# Point variants of a minibinder against a CBS-domain protein

The target is a putative transcriptional regulator containing CBS domains, from Thermotogales.

Target sequence: MQNLKVKDFMTYDLTFVFENDTVEEVIEILNKTGLSGLCVVDTDLKVVGFVSEDDIIKACLPSYFNLLQTAAFLPDTNLFIKNLKNIAKEPIGKYATKPVFTVKPNDTLLYVSDMIMRKGYRIIPVVDVNNVLLGYVTRAAILQSAINIEIPGEV

Starting binder: SRDAEIMRELGEEVIEENNLPEEDAEKLRSLIEKLLNAETEVERYYYSARLRKFLHGVKESAKTEEAYQAVLNLVYFVKEWVASQ

Computed backbone of the complex, before any changes:
Amino acid sequence: MQNLKVKDFMTYDLTFVFENDTVEEVIEILNKTGLSGLCVVDTDLKVVGFVSEDDIIKACLPSYFNLLQTAAFLPDTNLFIKNLKNIAKEPIGKYATKPVFTVKPNDTLLYVSDMIMRKGYRIIPVVDVNNVLLGYVTRAAILQSAINIEIPGEV
Amino acid sequence: SRDAEIMRELGEEVIEENNLPEEDAEKLRSLIEKLLNAETEVERYYYSARLRKFLHGVKESAKTEEAYQAVLNLVYFVKEWVASQ
Repeated sequence: MQNLKVKDFMTYDLTFVFENDTVEEVIEILNKTGLSGLCVVDTDLKVVGFVSEDDIIKACLPSYFNLLQTAAFLPDTNLFIKNLKNIAKEPIGKYATKPVFTVKPNDTLLYVSDMIMRKGYRIIPVVDVNNVLLGYVTRAAILQSAINIEIPGEV
Repeated sequence: SRDAEIMRELGEEVIEENNLPEEDAEKLRSLIEKLLNAETEVERYYYSARLRKFLHGVKESAKTEEAYQAVLNLVYFVKEWVASQ
């Protein structure tokens, strides 16, 4: 049985952000990288959170009661833009999701695949024993690695 | 190589625009050289992460838009360079 480990298919070049990087800096990085989200780290490079476009968007939307209003004049058509500009200079750590699911280099392909399928993660940070970021693993990398594996005894 | 020359030049722009003390300038130059001379993907990641940590401190102390932008230019170049290796 193939015993593929996270280290065999992870990417070591993980783009990350610091807790006190600004919202607007993080938006630019998300846009340039195309990643679905970014690890948020402290100054020792330890993973402390995870942030995606959805987290930022949620921070800019009014509470759910504004979505229930029917009059066109009540939702300010520029409210989202105003809220985004209001938080643009704020530290991203305020909007990051915690806690963060992470894996280790020696975790098995089966374990990581199970967690991806059950929880819907698209990108999972890989950390060392001290929670320092080493890289990431994606669904696409898992699938690409798995389809290239030869099953013992089959042609 | 051309990319190595560009990275070094961007490093010097960070030093100049942020008026880095010589001790910090030497640290920045050393990290850039270690990154450029890395032989494995693991080494490239290690030094790029350390460079990002150093540049984060510089960015937090930047006093002008030019100083801030010089840091971001190097950060983005390093990210793209490492991805292309």

All structures and binding outcomes here are computed predictions, not measurements.

Variant 1. H56M replaces the binder's helix 3 histidine that rests on target Phe18 and hydrogen-bonds to Asn20 and Asp21. Here the mutation lowers predicted binding relative to the starting design, which remains the reference. No reliable pose emerges, but methionine probably cannot replace those hydrogen bonds.

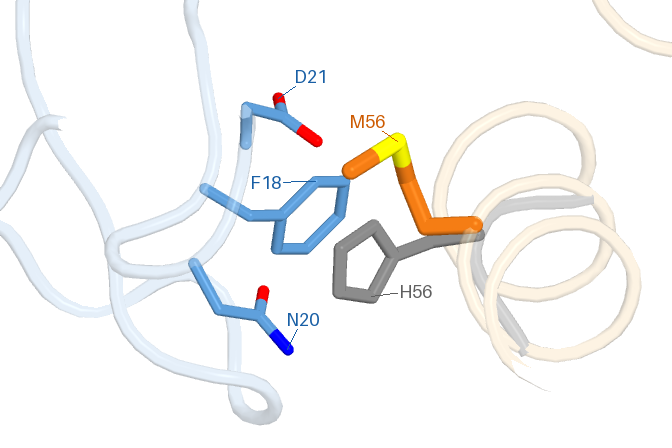
H56M overlaid on the reference pose, with the old side chain gray, the new one orange and target Phe18, Asn20 and Asp21 blue. Here and below, any dashes link polar atoms that lie close in one sampled model; the discussion ignores those that don't recur across predictions.

Variant 2. A83P changes a helix 4 alanine with no consistent target contact. It yields a binder predicted to grip less firmly than the reference. The binding pose is uncertain; proline may disturb the end of the helix.

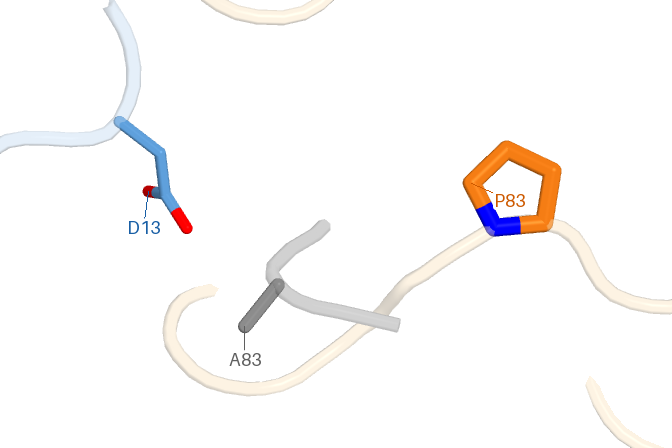
A83P overlaid on the reference pose, with target Asp13.

Variant 3. Y45H changes a helix 3 tyrosine that touches target Tyr12, Asp13 and Leu134 and hydrogen-bonds to the Leu133 backbone. When it is introduced, modelled binding improves, and this becomes the reference. His45 keeps only the Tyr12 and Asp13 contacts. Binder Leu72 and Tyr76 gain contacts with target Glu25 and Lys32, while binder Glu41 and Lys53 lose theirs with target Tyr12 and Asp44. The smaller ring may let the binder settle differently.

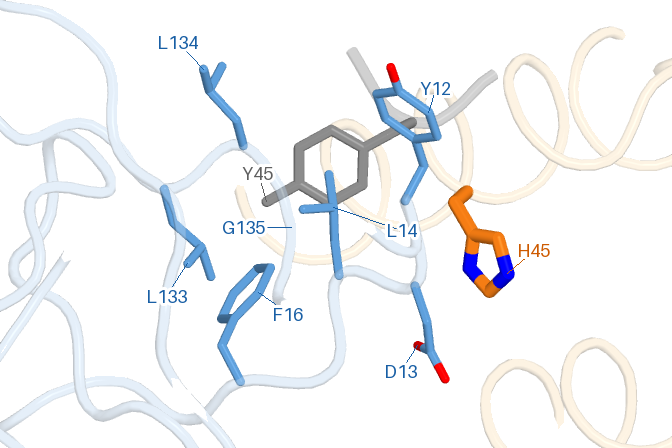
Y45H with target Tyr12, Asp13, Leu133 and Leu134.

Variant 4. E80D shortens a helix 4 glutamate that only grazes target Lys32. When it goes into the binder, predicted affinity rises, and the mutation is kept. Asp80 lies against Lys32 and forms a salt bridge, suggesting that the shorter chain places its charge better.

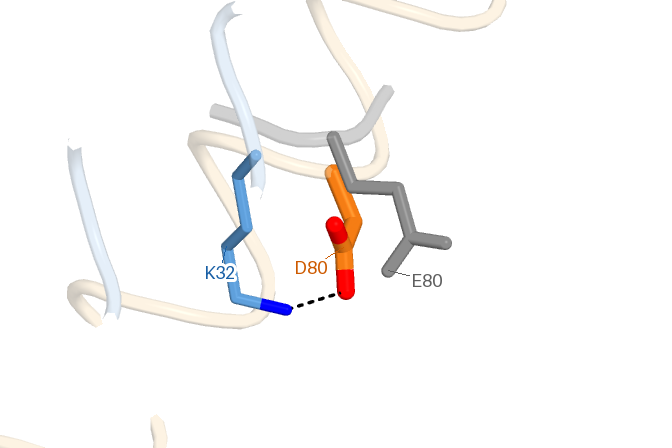
E80D with target Lys32.

Variant 5. D80Q puts a neutral amide in place of the aspartate paired with target Lys32. With it, computed affinity falls sharply. Gln80 hardly reaches the lysine, and binder Arg52 loses its salt bridge to target Asp21. Lost charge and added length may both contribute.

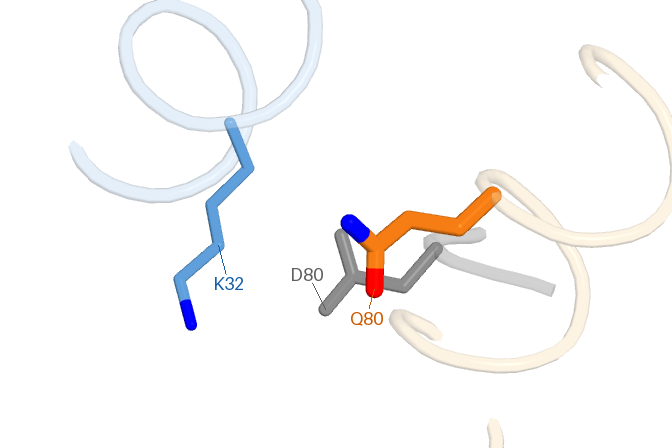
D80Q with target Lys32.

Variant 6. R50N replaces a helix 3 arginine that just brushes target Leu45. Note: it is expected to weaken the complex greatly. Asn50 makes no stable contact, and binder Ala49, Lys53 and Leu72 lose interactions with target Leu14, Thr43 and Glu25, respectively. The arginine's role seems indirect.

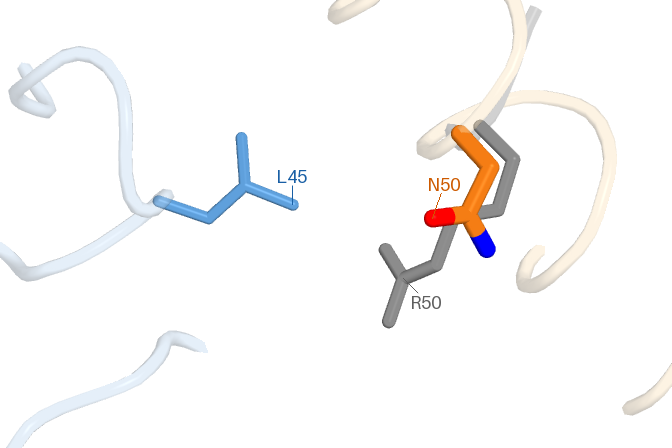
R50N with target Leu45.

Variant 7. Y76F removes the hydroxyl from a helix 4 tyrosine lying against target Glu28 and Lys32. Here the mutation lowers predicted binding substantially. Phe76 keeps both contacts and adds target Ile29, but binder Ala49 leaves target Leu14 and Phe16, and binder Arg52 loses its salt bridge. The hydroxyl, which bonds to Glu28 in the starting model, may help orient the binder.

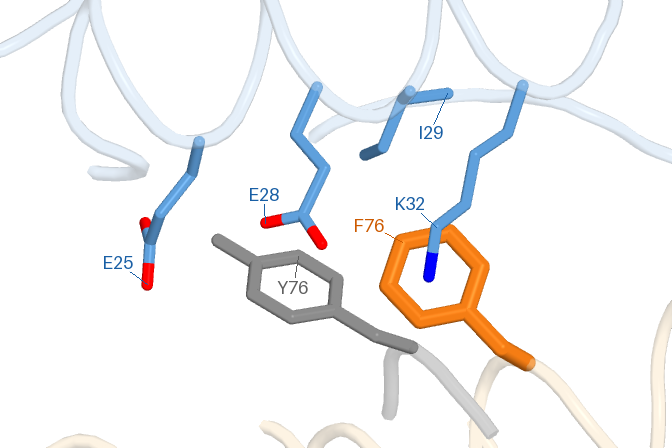
Y76F with target Glu25, Glu28, Ile29 and Lys32.

Variant 8. E60D shortens the helix 3 glutamate that hydrogen-bonds to target Asn20. It yields a binder modelled to grip far less firmly than the reference. The binder cannot be placed reliably; aspartate keeps the charge but may lack the reach, and it suits helices less well.

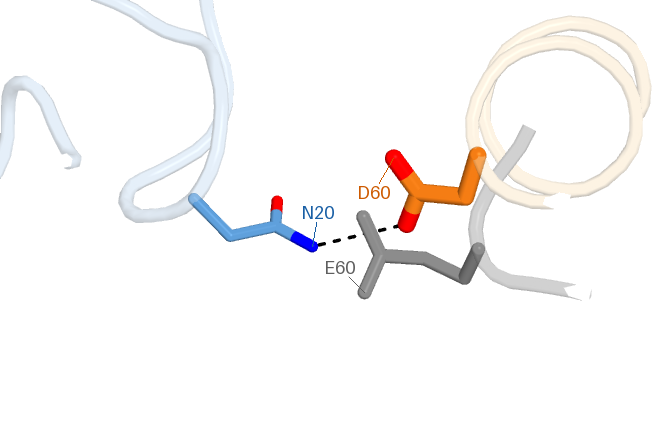
E60D with target Asn20.

Variant 9. Y76L exchanges the ring resting on target Glu28 and Lys32 for a branched aliphatic chain. When it enters the reference, predicted binding declines steeply. There is no dependable pose to inspect. Taken with Y76F, this suggests that hydrophobic bulk alone cannot stand in for tyrosine.

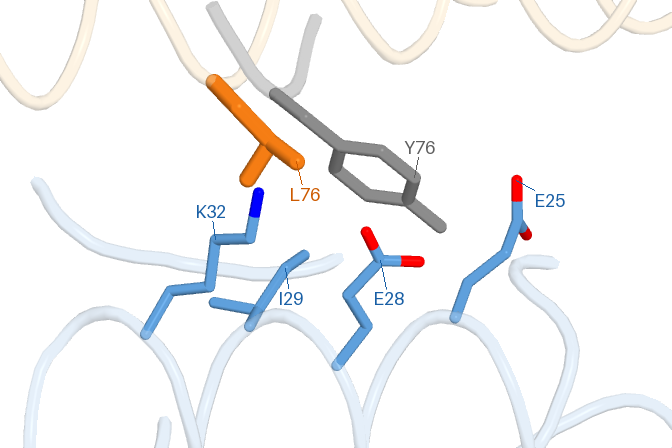
Y76L with target Glu25, Glu28, Ile29 and Lys32.

Variant 10. V42K replaces the helix 3 valine touching target Tyr12. When you put it into the binder, predicted affinity falls a long way. Lys42 still touches Tyr12, so the contacts do not explain the loss.

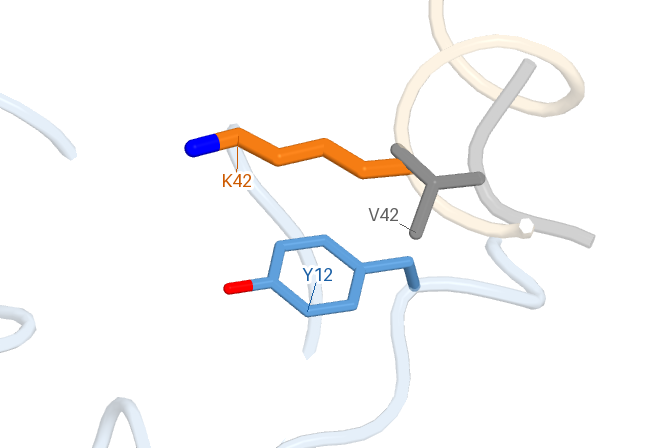
V42K with target Tyr12.

Variant 11. K53E reverses the charge of a helix 3 lysine that contacts target Leu45 and hydrogen-bonds to the Thr43 backbone. With it, modelled affinity falls markedly. Glu53 keeps the Leu45 contact but loses the bond, and binder Lys79 leaves target Thr33. Glutamate cannot donate to a backbone carbonyl and probably suits this acidic surface poorly.

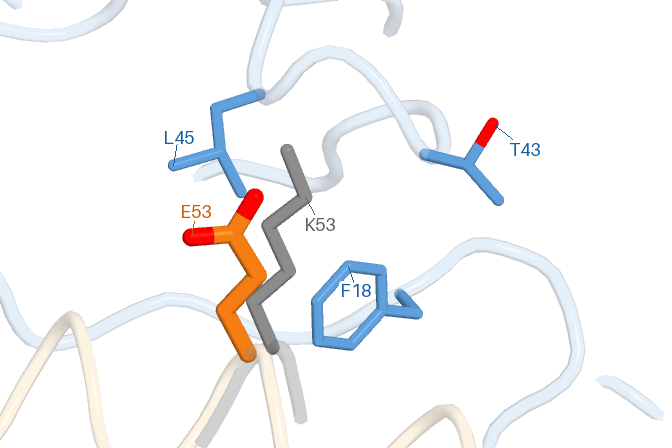
K53E with target Phe18, Thr43 and Leu45.

Variant 12. K79V replaces a helix 4 lysine that forms a salt bridge with target Asp13, hydrogen-bonds to Thr15 and touches Thr33. Note: it is expected to strengthen the complex greatly, and it joins the reference. Val79 only skims target Ile29, Lys32 and Thr33. Binder Arg52 trades its contacts with target Phe18 and Asp21 for a bond to the Phe16 backbone, binder Tyr68 meets target Glu25, and binder Asp80 loses its salt bridge. These shifts do not clearly explain the gain; perhaps valine avoids the cost of stripping water from a lysine.

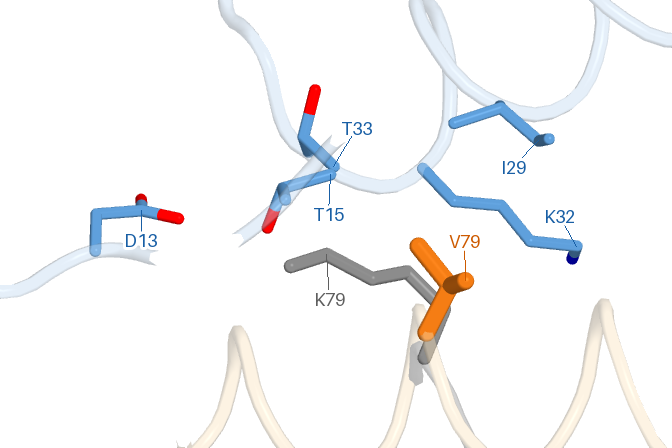
K79V with target Asp13, Thr15, Ile29, Lys32 and Thr33.

Variant 13. H45Y restores tyrosine where histidine now touches target Tyr12, Asp13 and Leu14 and hydrogen-bonds to the Leu14 backbone. Here the mutation keeps predicted binding about steady, and the reference retains His45. Tyr45 touches the same residues without the bond. Histidine's earlier advantage apparently depends on the surrounding sequence.

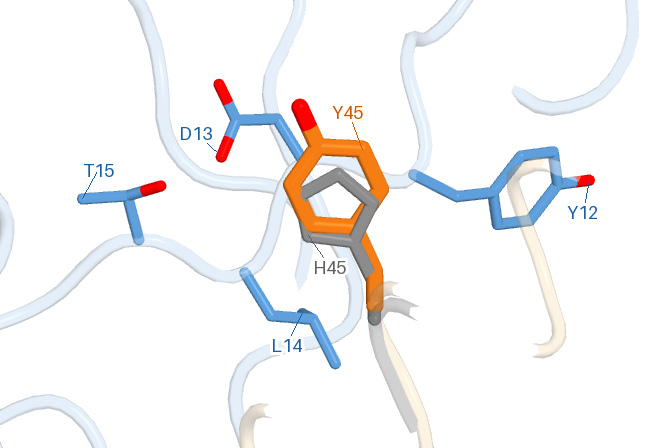
H45Y with target Tyr12, Asp13, Leu14 and Thr15.

Variant 14. L72H changes the helix 4 leucine resting against target Glu25. It yields a binder predicted to hold much less firmly than the reference. His72 hydrogen-bonds to target Glu28 and binder His45 to the target Tyr12 backbone, but binder Ala49 and Tyr68 lose packing against target Leu14 and Glu25. The new bonds seemingly do not repay the lost fit.

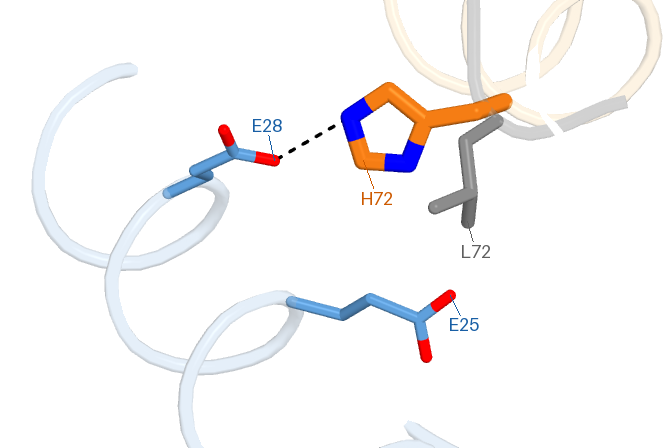
L72H with target Glu25 and Glu28.

Variant 15. K59E reverses the charge of the helix 3 lysine that forms salt bridges with target Asp21 and Glu25. When it is introduced, computed binding declines severely. No trustworthy pose results, but repulsion from both carboxylates is the likely cause.

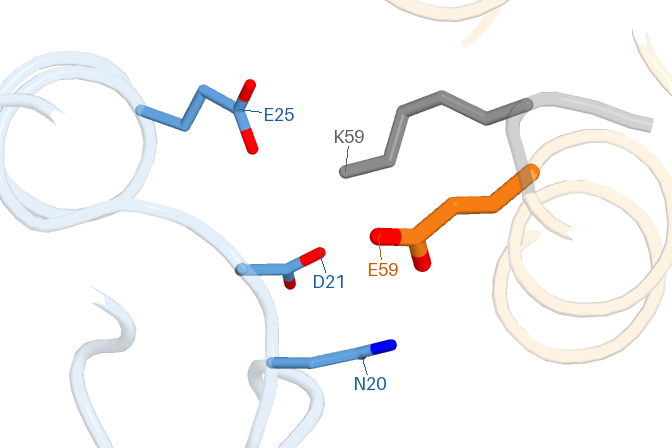
K59E overlaid on the reference pose, with target Asn20, Asp21 and Glu25.

Variant 16. A49G removes a helix 3 methyl group tucked against target Leu14 and Phe16. When it goes into the binder, predicted affinity falls. Gly49 only grazes target Phe16 and Leu45, and binder Tyr68 loses its packing against target Glu25. Glycine probably leaves a gap and loosens the helix.

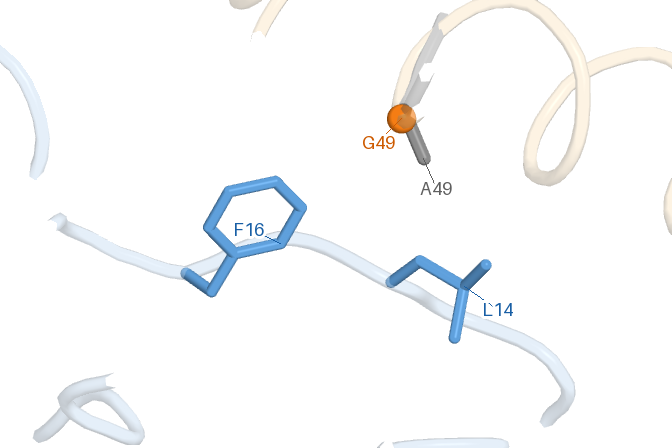
A49G with target Leu14 and Phe16.

Variant 17. Y68D replaces a helix 4 tyrosine that both leans on and hydrogen-bonds to target Glu25. With it, modelled affinity falls. Asp68 sits close to Glu25, where like charges presumably repel, and binder Lys59 loses its salt bridge to target Asp21.

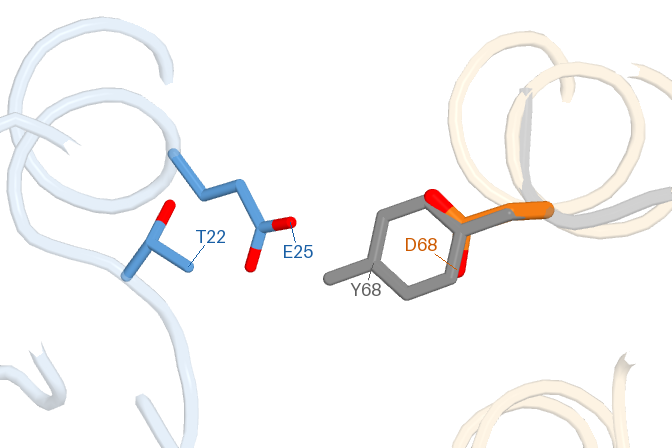
Y68D with target Thr22 and Glu25.

Variant 18. E60M swaps the glutamate bonded to target Asn20 for an uncharged chain of similar length. Note: it is expected to leave the complex about as stable, so the reference keeps Glu60. Met60 rests against Asn20 without a hydrogen bond. Alongside E60D, this suggests that length or helix preference matters more than charge.

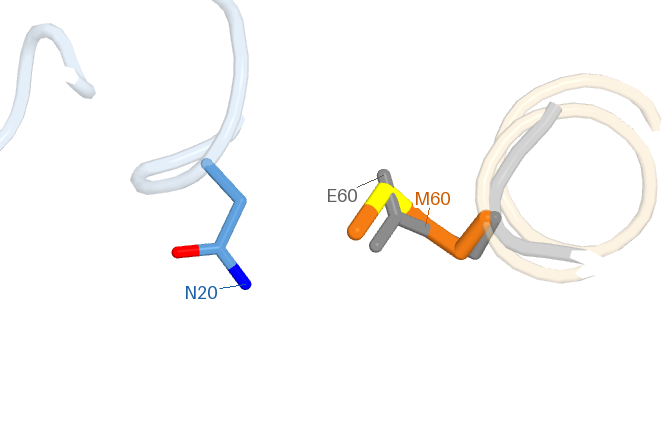
E60M with target Asn20.

The best design carries Y45H, K79V and E80D. It is predicted to bind far better than the start, with a confidently modelled interface.

Final binder: SRDAEIMRELGEEVIEENNLPEEDAEKLRSLIEKLLNAETEVERHYYSARLRKFLHGVKESAKTEEAYQAVLNLVYFVVDWVASQ

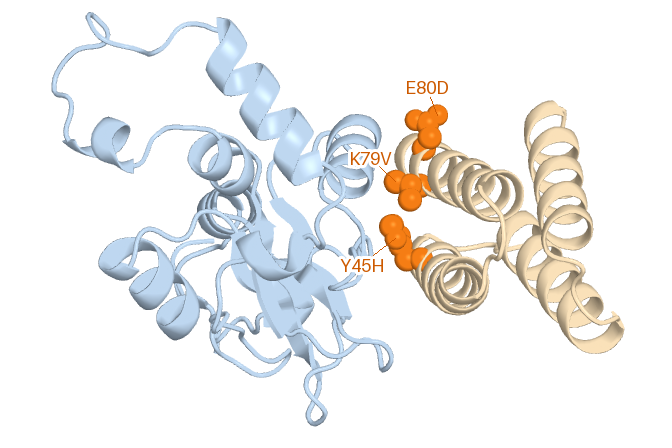
The final complex, with the target pale blue, the binder pale orange and side chains that differ from the start as orange spheres.

The predictions favor an interface carried by binder helices 3 and 4. On helix 3, they favor compact nonpolar side chains at Val42, against target Tyr12, and Ala49, against target Leu14 and Phe16. Position 45 accepts histidine or tyrosine in the final sequence. Binder Arg52, never varied, bonds to the target Phe16 backbone, and binder His56 offers a polar ring to target Phe18 and Asn20. Positive side chains are preferred at binder positions 50, 53 and 59, the last pairing with target Asp21 and Glu25, and position 60 prefers a long chain that reaches target Asn20.

On helix 4, the models favor Tyr68 and Leu72 against target Glu25, and Tyr76, hydroxyl included, across target Glu28, Ile29 and Lys32. Valine is preferred over lysine at binder position 79, and a short acid at 80 beside target Lys32. The predictions argue against acids at binder positions 53, 59 and 68, lysine at 42, histidine at 72, a shortened chain at 60, glycine at 49 and proline at 83.